# Varying an antibody Fv against ribosomal protein uS8

The target is small ribosomal subunit protein uS8 from Buchnera aphidicola subsp. Cinara cedri.

Target sequence: MSMQDPIADMITCIRNGQFSNKIFVIVPFSRLKENIVKVLKFEGYIINYKIKKNNNKVLKIFLKYFNGKSVIENIKRISRPSLRRYCNKRNLPIVMNNLGIAIISTSRGVMTDRIAREKGLGGEIICYVD

Starting Fv, with heavy chain (HC) and light chain (LC) each numbered sequentially: VH: QVQLVQSGAELKKPGSSVKVSCKASGYTFTDDEMNWVKQAPGQGLEWIGRIILSFGNTHYNQDFKDKATLTVDKSTNTAYMELSSLRSEDTAVYYCARLTMTDRMDWGQGTLVTVSS VL: DIQMTQSPSTLSASVGDRVTITCKASENIYDGLSWYQQKPGKAPKLLIYGADKLDTGVPSRFSGSGSGTDFTLTISSLQPDDFATYYCGQDWDRDYTFGQGTKVEVK

Modelled complex:
Amino acid sequence: MSMQDPIADMITCIRNGQFSNKIFVIVPFSRLKENIVKVLKFEGYIINYKIKKNNNKVLKIFLKYFNGKSVIENIKRISRPSLRRYCNKRNLPIVMNNLGIAIISTSRGVMTDRIAREKGLGGEIICYVD
Amino acid sequence: QVQLVQSGAELKKPGSSVKVSCKASGYTFTDDEMNWVKQAPGQGLEWIGRIILSFGNTHYNQDFKDKATLTVDKSTNTAYMELSSLRSEDTAVYYCARLTMTDRMDWGQGTLVTVSS
Amino acid sequence: DIQMTQSPSTLSASVGDRVTITCKASENIYDGLSWYQQKPGKAPKLLIYGADKLDTGVPSRFSGSGSGTDFTLTISSLQPDDFATYYCGQDWDRDYTFGQGTKVEVK
């Protein structure tokens, strides 16, 4: 059985890029990927992202380092196509005693656990970042 | 409107160093890149490296890794390039060029550095 | 490094001519290509960014096209102010590179 997980692929690409001290990584574009990296940028985990095109679109994700270490220490895929993980507004995750974030896909968009809690929303837990 | 104003021309002896400034006006430093480009007399454009204005991260062309040092002073909105161990082949016009997040590149007026004995 | 090859190196043209300059990248750079104009003693001036986007204040006779590896700058009707050297440059790769330049001179 071959079940594709484009989000896990992006997360692995980011992790490997950081291990190799790359300036940026390239992943195939999707709206969901864009929404995730937008949260990463807003939370200060990446420098920036750009959408580039020829026949197809890609996301160019600029990795962030401080004192030679990647700003993203850990990034972990939680919900997978083979086993989805959900939370309601009452059981939103807390990552590293609020030193990290969970990225949640809600009915109102992709957001952090903190914003989802403020808005009283649950959803699919995409990944943890610290 | 962002304007990039570079320091004036420099006449230097071999073995010395020079520090070229590039002051940005119209914006506070952001996640934009400040790039530096060399143009030797009668030659094309050669990229030296870049620095992220808000954070100070650098990346250099391998050919310039031991020649150029890029820094930024956020309090004055000024980027700097220092060239060390000057040789006659370092004689060129040096440009700063800001690459915006929308992929536009704005160029400074250039700084002539002349290395002669 | 991604090599950028411009053609031709020199071009003789008259006012009113349609001028076409090409730029070929050694690898796919998507739309990460800009065109610059440079006159003697002056800094390069941005004309086109993102392969086909005209910079503010640049005359509409300038246009850019292409993506991937093959790019073109076109001047639909050459004006006296357009005699200059033109460069392509890519900002897709981690190391930025420029074409060697195309000098457009009076015939």
């Amino acid at each position: 059985m071959s079940m594709q997980d484009p989000i896990a692929d992006m997360i692995t690409c980011i992790r490997n890029g950081q291990f190799s001290n790359k300036i940026f990584v390239i992943v195939p574009f999707s709206r969901l990927k864009e929404n995730i990296v937008k949260v990463l940028k807003f939370e200060g985990y990446i420098i920036n992202y750009k959408i580039k095109k020829n026949n197809n679109k890609v996301l160019k994700i600029f990795l962030k380092y401080f004192n030679g270490k990647s700003v993203i220490e850990n990034i972990k895929r939680i919900s997978r196509p083979s086993l989805r993980r959900y939370c309601n507004k009452r059981n939103l995750p807390i990552v590293m005693n609020n030193l990290g974030i969970a990225i949640i896909s809600t009915s109102r968009g992709v957001m952090t656990d903190r914003i989802a809690r403020e808005k009283g929303l649950g959803g699919e837990i995409i990944c943890y970042v610290d | 409107q962002v304007q990039l104003v570079q320091s004036g021309a420099e006449l230097k002896k071999p073995g010395s160093s020079v520090k070229v400034s590039c002051k940005a006006s119209g914006y506070t430093f952001t996640d934009d890149e400040m790039n530096w480009v060399k143009q030797a007399p009668g030659q094309g454009l050669e990229w030296i490296g870049r620095i992220i204005l808000s954070f100070g991260n650098t990346h250099y062309n391998q050919d310039f890794k031991d020649k150029a040092t890029l820094t930024v002073d956020k309090s004055t909105n000024t980027a700097y390039m220092e060239l060390s161990s000057l040789r006659s082949e370092d004689t060129a016009v040096y440009y700063c060029a800001r690459l915006t997040m929308t992929d536009r590149m704005d160029w400074g007026q250039g700084t002539l550095v002349t290395v002669s004995s | 490094d991604i090599q950028m090859t411009q053609s031709p190196s020199t071009l003789s043209a008259s006012v009113g001519d349609r001028v076409t300059i090409t730029c070929k990248a050694s690898e796919n750079i998507y739309d990460g290509l800009s065109w610059y104009q440079q006159k003697p003693g002056k800094a390069p001036k941005l004309l086109i960014y993102g392969a086909d986007k005209l910079d503010t204040g640049v005359p509409s006779r300038f246009s850019g096209s292409g993506s991937g590896t093959d790019f073109t700058l076109t001047i639909s009707s050459l004006q006296p102010d357009d005699f200059a050297t033109y460069y392509c440059g890519q900002d897709w790769d981690r190391d930025y590179t420029f074409g060697q330049g195309t000098k457009v001179e009076v015939k």

All structures and binding outcomes here are computational estimates, and none has been measured.

## Step 1: HC N57W and LC D31Y

Together, HC N57W and LC D31Y rank far worse than the starting Fv, which remains the working design. Originally, HC N57 in CDR-H2 only grazes target I47 and Y65, while LC D31 in CDR-L1 forms a salt bridge with target K52. Tyrosine cannot supply that charge, which may explain the drop. The variant has no reliable pose, however, and the bulky tryptophan could also be responsible.

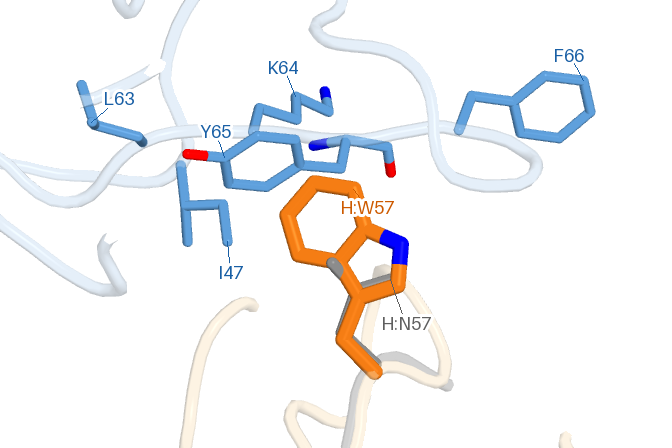
HC N57W overlaid on the earlier pose near target I47 and Y65, with the old side chain gray, the new one orange and target residues blue. Dashes in these pictures mark polar contacts in a single prediction; the text follows the consensus of the predictions, so the two can differ.

## Step 2: LC W92F and R94Q

The CDR-L3 substitutions LC W92F and R94Q are predicted to improve binding, and both enter the working design. Like the tryptophan, LC F92 rests against target I26, K52 and V58 and makes a backbone hydrogen bond to target K60, though it no longer packs against that lysine. LC R94 leans on target I23, whereas glutamine lies against target F24 and hydrogen-bonds to its backbone. Elsewhere, HC D31 gains a hydrogen bond to target N48. Either substitution, or both, could account for the gain.

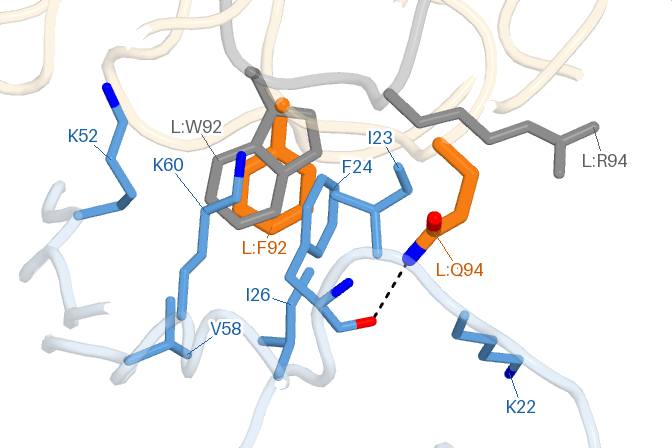
LC W92F and R94Q with target I23, F24, I26, K52, V58 and K60.

## Step 3: HC M101F

HC M101F leaves predicted binding about the same and is not adopted. This CDR-H3 methionine contacts target N48, K50 and F62, and phenylalanine extends that coverage to target I47. Hydrogen bonds from HC D31 to target N48 and from the HC T100 backbone to target K50 disappear, perhaps offsetting the extra packing.

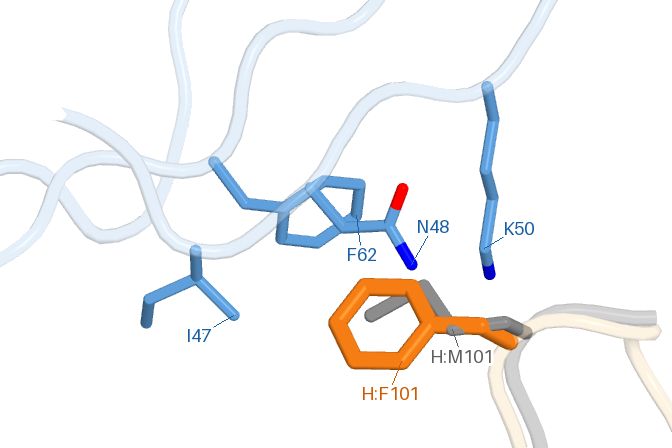
HC M101F beside target I47, N48, K50 and F62.

## Step 4: HC F55R and M101I, LC Y30K and F92Y

Combining HC F55R and M101I with LC Y30K and F92Y gives a far poorer predicted binder, which is set aside. In the working design, HC F55 touches target I47 and K64, and LC Y30 lies along target K52, K53, N54 and V58. Replacing these rings with positive charges beside lysines plausibly causes repulsion. The variant cannot be placed with confidence, so the part each substitution plays is unknown.

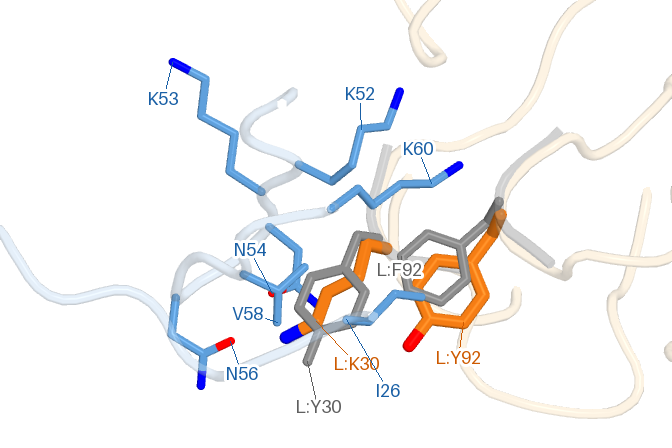
LC F92Y and Y30K superimposed on the earlier pose, near target I26, K52, K53 and V58.

## Step 5: HC D31S, F55H and D103W, LC F92Y

HC D31S, F55H and D103W with LC F92Y are computed to be strongly unfavorable, and none is kept. No dependable pose emerges, so only the old contacts offer clues. HC D103 in CDR-H3 forms salt bridges with target K50 and K52, which tryptophan cannot replace. The other substitutions may disturb the packing of HC D31 and F55 on target I47, or of LC F92 on target I26 and V58.

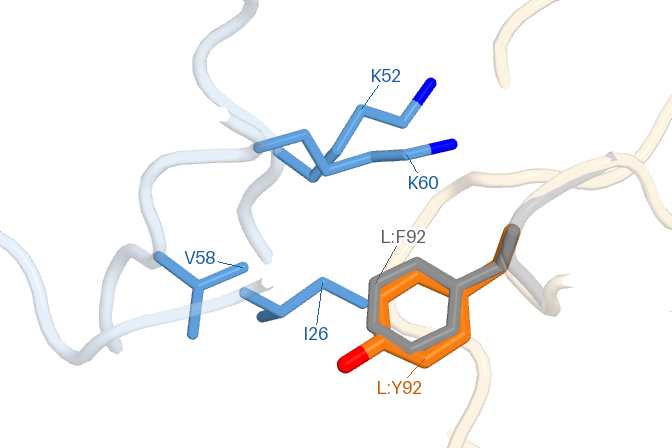
LC F92Y laid onto the earlier pose, with target I26, K52, V58 and K60.

## Step 6: HC M101S, LC Y30N, D31E and Q94Y

The variant carrying HC M101S and LC Y30N, D31E and Q94Y ranks far worse and is dropped. Its placement is uncertain, leaving several possible causes. Serine and asparagine offer less packing surface than HC M101 and LC Y30. Glutamate preserves the charge facing target K52 but changes its reach, and tyrosine lacks the amide that LC Q94 presents to the backbone of target F24.

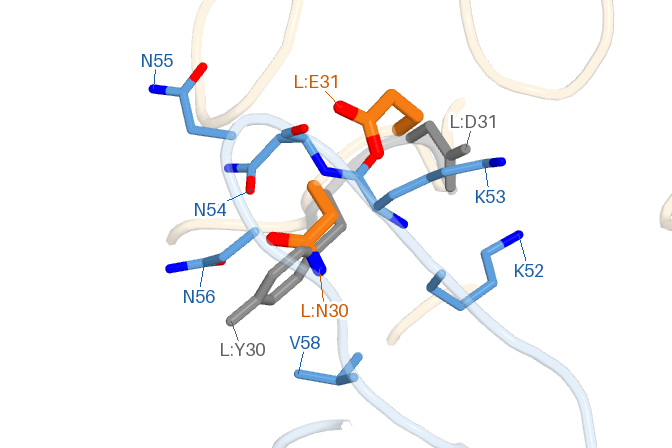
LC Y30N and D31E on the earlier pose, alongside target K52, K53, N54 and V58.

## Step 7: HC L99I

HC L99I is computed to be roughly neutral, so leucine stays. Both isomers merely brush target K50 from CDR-H3. New packing appears elsewhere, between HC R50 and target I23 and between HC D103 and target K50, without evident benefit. A conservative swap at the fringe of the interface seems to matter little.

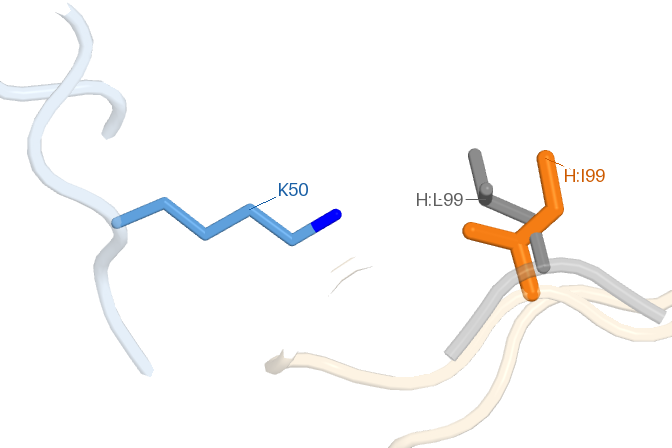
HC L99I next to target K50.

## Step 8: HC F55P and N57Y, LC Y30F and D93Y

HC F55P and N57Y plus LC Y30F and D93Y are predicted to diminish binding and are not carried forward. Most contacts persist: HC Y57 still meets target Y65, LC F30 keeps the tyrosine's partners, and LC Y93 stays at the margin of target F24. The clear difference is HC P55, which gives up the phenylalanine's packing on target I47 and K64. Proline is therefore the likeliest cause, though it is not tested alone.

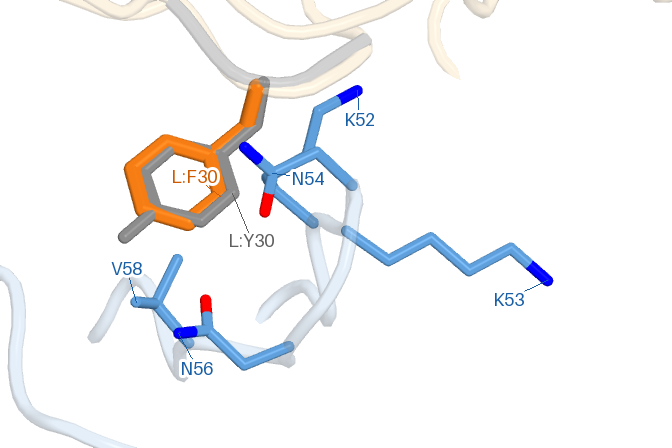
LC Y30F with target K52, K53, N54, N56 and V58.

## Step 9: HC N57Q and M101F, LC D31N and Q94Y

With HC N57Q and M101F and LC D31N and Q94Y, the Fv is a poorer predicted binder, so the working design stands. HC Q57 adds hydrogen bonds to the backbone of target L63 and Y65, and HC F101 keeps the methionine's partners. However, LC N31 loses the salt bridge to target K52, and LC Y94 touches target K22 and F24 without the glutamine's hydrogen bond. These light-chain losses may outweigh the new bonds.

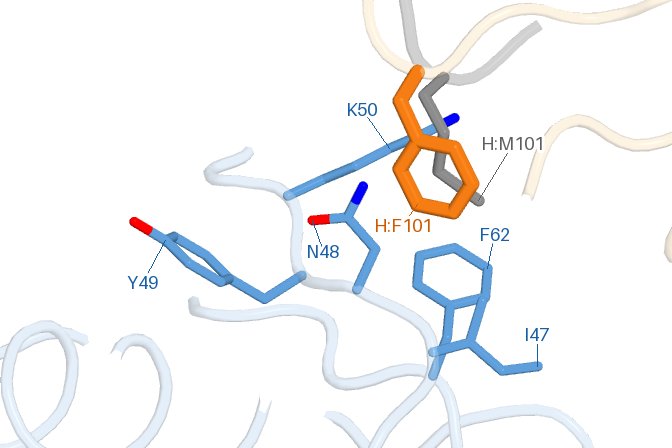
HC M101F among target I47, N48, Y49, K50 and F62.

## Step 10: HC M101E

On its own, HC M101E is predicted to impair binding severely, and it is rejected. Methionine's packing against target N48, K50 and F62 gives way to glancing contact with target K41, N48 and K50. Despite the nearby lysines, glutamate forms no salt bridge. The site appears to need nonpolar surface, and a carboxylate would have to shed water there with little in return.

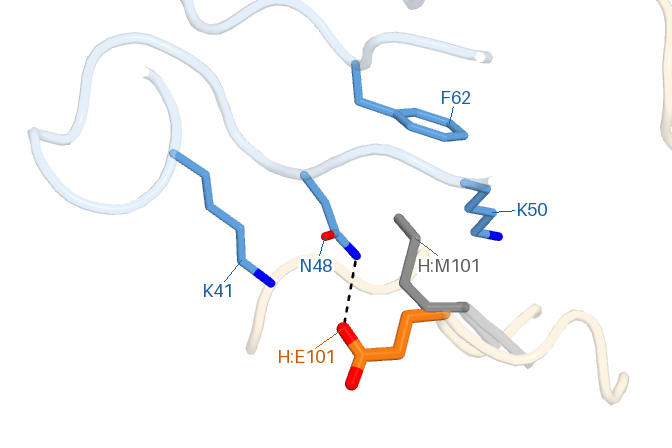
HC M101E near target K41, N48, K50 and F62.

## Step 11: LC Q94V

LC Q94V ranks worse, so glutamine remains. Valine contacts target I23 and F24, but its side chain cannot hydrogen-bond to the backbone of target F24. Heavy-chain contacts also shift, and LC K53 comes close to the like-charged target K53. The result suggests that a polar anchor at LC position 94 is worth more than hydrophobic contact alone.

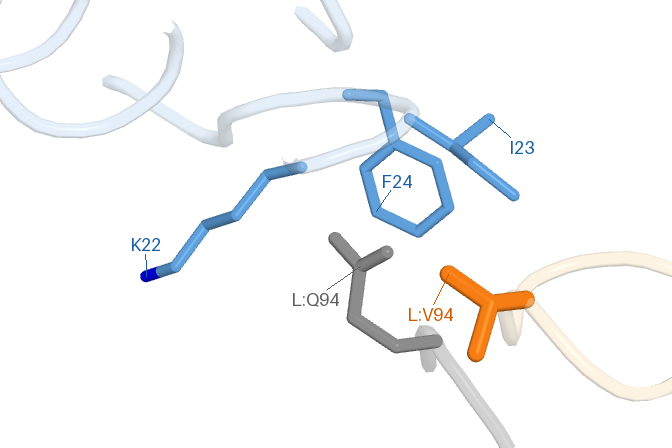
LC Q94V beside target K22, I23 and F24.

## Step 12: LC F92T

LC F92T is computed to be unfavorable and is discarded. Phenylalanine spans target I26, K52 and V58, whereas threonine hardly reaches the target and loses the backbone hydrogen bond to target K60. New contacts from LC Q94 to target K22 and I23 do not compensate. Threonine is probably too small to cover this largely nonpolar patch.

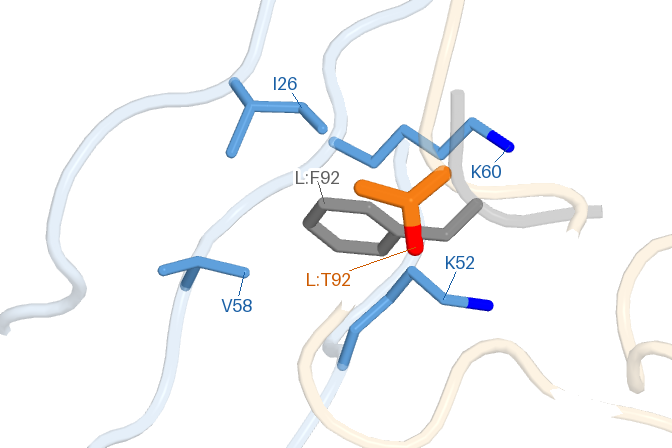
LC F92T with target I26, K52, V58 and K60.

## Step 13: HC I52F, F55S and D103W, LC Y30W

HC I52F, F55S and D103W with LC Y30W yield a much poorer predicted binder, and the working design is unchanged. The variant has no trustworthy pose. Larger rings may crowd target I23 at HC position 52, or target K52 to N54 at LC position 30, while serine removes the ring resting on target I47. As in step 5, HC D103W removes the charge paired with target K50 and K52, making it a recurring suspect.

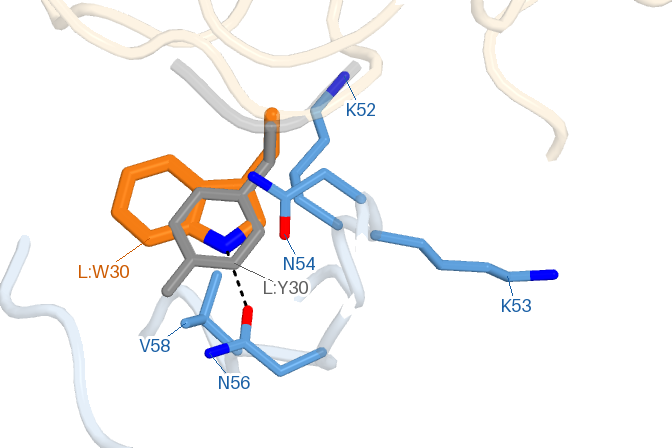
LC Y30W alongside target K52, K53, N54, N56 and V58.

## Step 14: LC Y30Q

LC Y30Q is predicted to diminish binding, so tyrosine is retained. Glutamine still touches target K52, K53, N54 and V58, and even adds a hydrogen bond to the backbone of target N54, so the local contacts do not explain the result. A rigid ring may pack better than a flexible chain. The bond from HC D31 to target N48 is also lost.

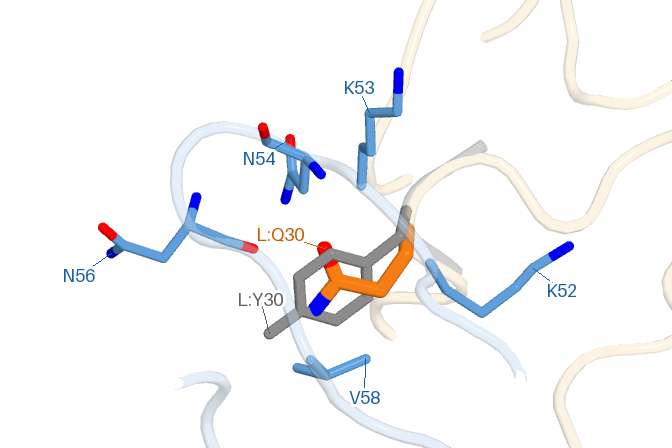
LC Y30Q near target K52, K53, N54, N56 and V58.

## Step 15: HC N57L

HC N57L is predicted to boost binding and joins the working design. Asparagine rests only on target Y65, while leucine also reaches target N21 and I23. Nearby, HC R50 now meets target I23 as HC H59 leaves it, and HC F55 settles against target Y65. Better nonpolar coverage is the likely benefit. The gain comes despite losing the hydrogen bond from HC D31 to target N48, which suggests that bond is dispensable.

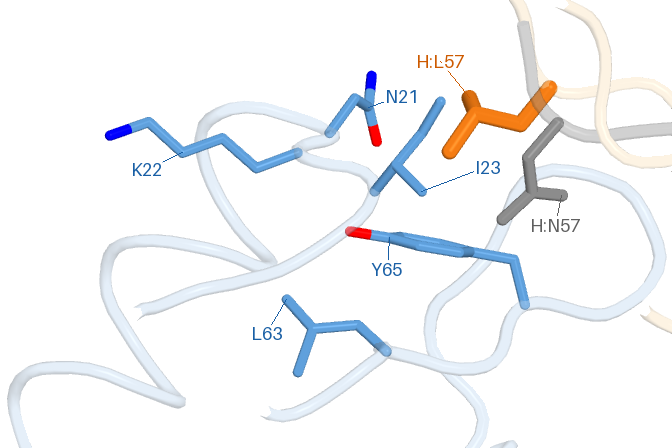
HC N57L with target N21, K22, I23, L63 and Y65.

## Step 16: HC L53P and M101F

HC L53P with M101F ranks about level with the working design, and the pair is not taken up. Neither leucine nor proline at HC position 53 makes lasting contact with the target. HC F101 adds target I47 to the methionine's partners, as in step 3, again with no clear advantage.

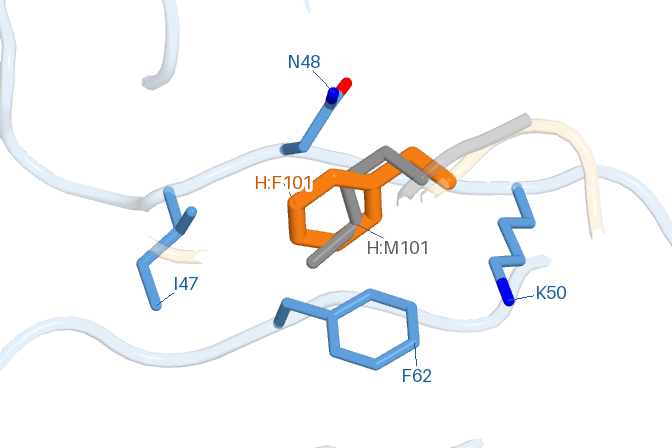
HC M101F facing target I47, N48, K50 and F62.

## Step 17: HC R50T and M101F, LC D55Q and Y96I

HC R50T and M101F with LC D55Q and Y96I produce a better predicted binder, and all four are kept. HC T50 preserves the arginine's contact with target I23, and HC F101 again adds target I47. LC position 55 has no steady target contact before or after, while LC I96 loses the tyrosine's faint contact with target F24. Nearby, LC Q94 gains packing on target I23 and a hydrogen bond to its backbone.

Smaller residues at HC position 50 and LC position 96 may let CDR-L3 settle closer, and removing an arginine may suit this lysine-rich surface. No single substitution can be credited, and HC M101F alone is neutral in step 3.

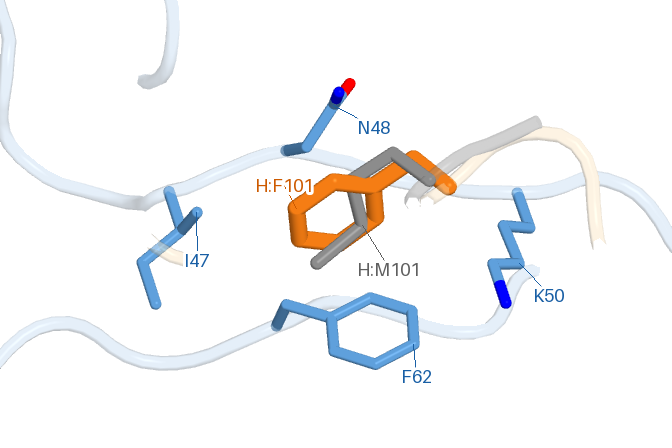
HC M101F shown with target I47, N48, K50 and F62.

## The resulting design

The step 17 variant is the best overall and a far better predicted binder than the starting Fv. It carries HC R50T, N57L and M101F, and LC D55Q, W92F, R94Q and Y96I, and its interface is modelled with confidence.

Final sequence: VH: QVQLVQSGAELKKPGSSVKVSCKASGYTFTDDEMNWVKQAPGQGLEWIGTIILSFGLTHYNQDFKDKATLTVDKSTNTAYMELSSLRSEDTAVYYCARLTFTDRMDWGQGTLVTVSS VL: DIQMTQSPSTLSASVGDRVTITCKASENIYDGLSWYQQKPGKAPKLLIYGADKLQTGVPSRFSGSGSGTDFTLTISSLQPDDFATYYCGQDFDQDITFGQGTKVEVK

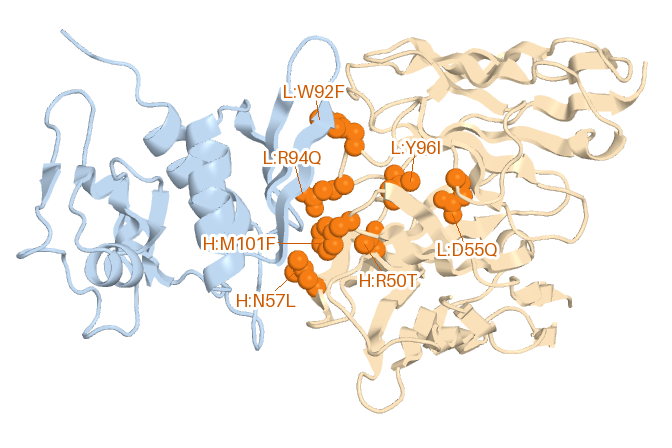
The whole final complex, with the target pale blue, the binder pale orange and side chains that differ from the start as orange spheres.

## What this target wants from a binder

The predictions favor acidic residues where they can pair directly with lysines: HC D103 with target K50 and K52, and LC D31 with target K52. Every variant that replaces either ranks lower, although always alongside other substitutions.

Around these salt bridges, they favor nonpolar and aromatic coverage. Leucine at HC position 57 spans target I23 and Y65, and phenylalanine at HC position 55 covers target I47 and Y65. Methionine or phenylalanine suits HC position 101, against target N48, K50 and F62. On the light chain, LC Y30 lies along target K52 to N54, and LC F92 covers target I26 and V58. LC position 94 instead favors glutamine, whose amide can hydrogen-bond to the target backbone at I23 and F24.

The predictions disfavor glutamate at HC position 101, threonine at LC position 92, valine at LC position 94 and glutamine at LC position 30, each tested alone. Less directly, they argue against removing the HC F55 ring or placing positive charges beside the target's lysines. On this surface, a complementary charge or an extra hydrogen bond is not expected to help when it comes at the cost of a well-packed side chain.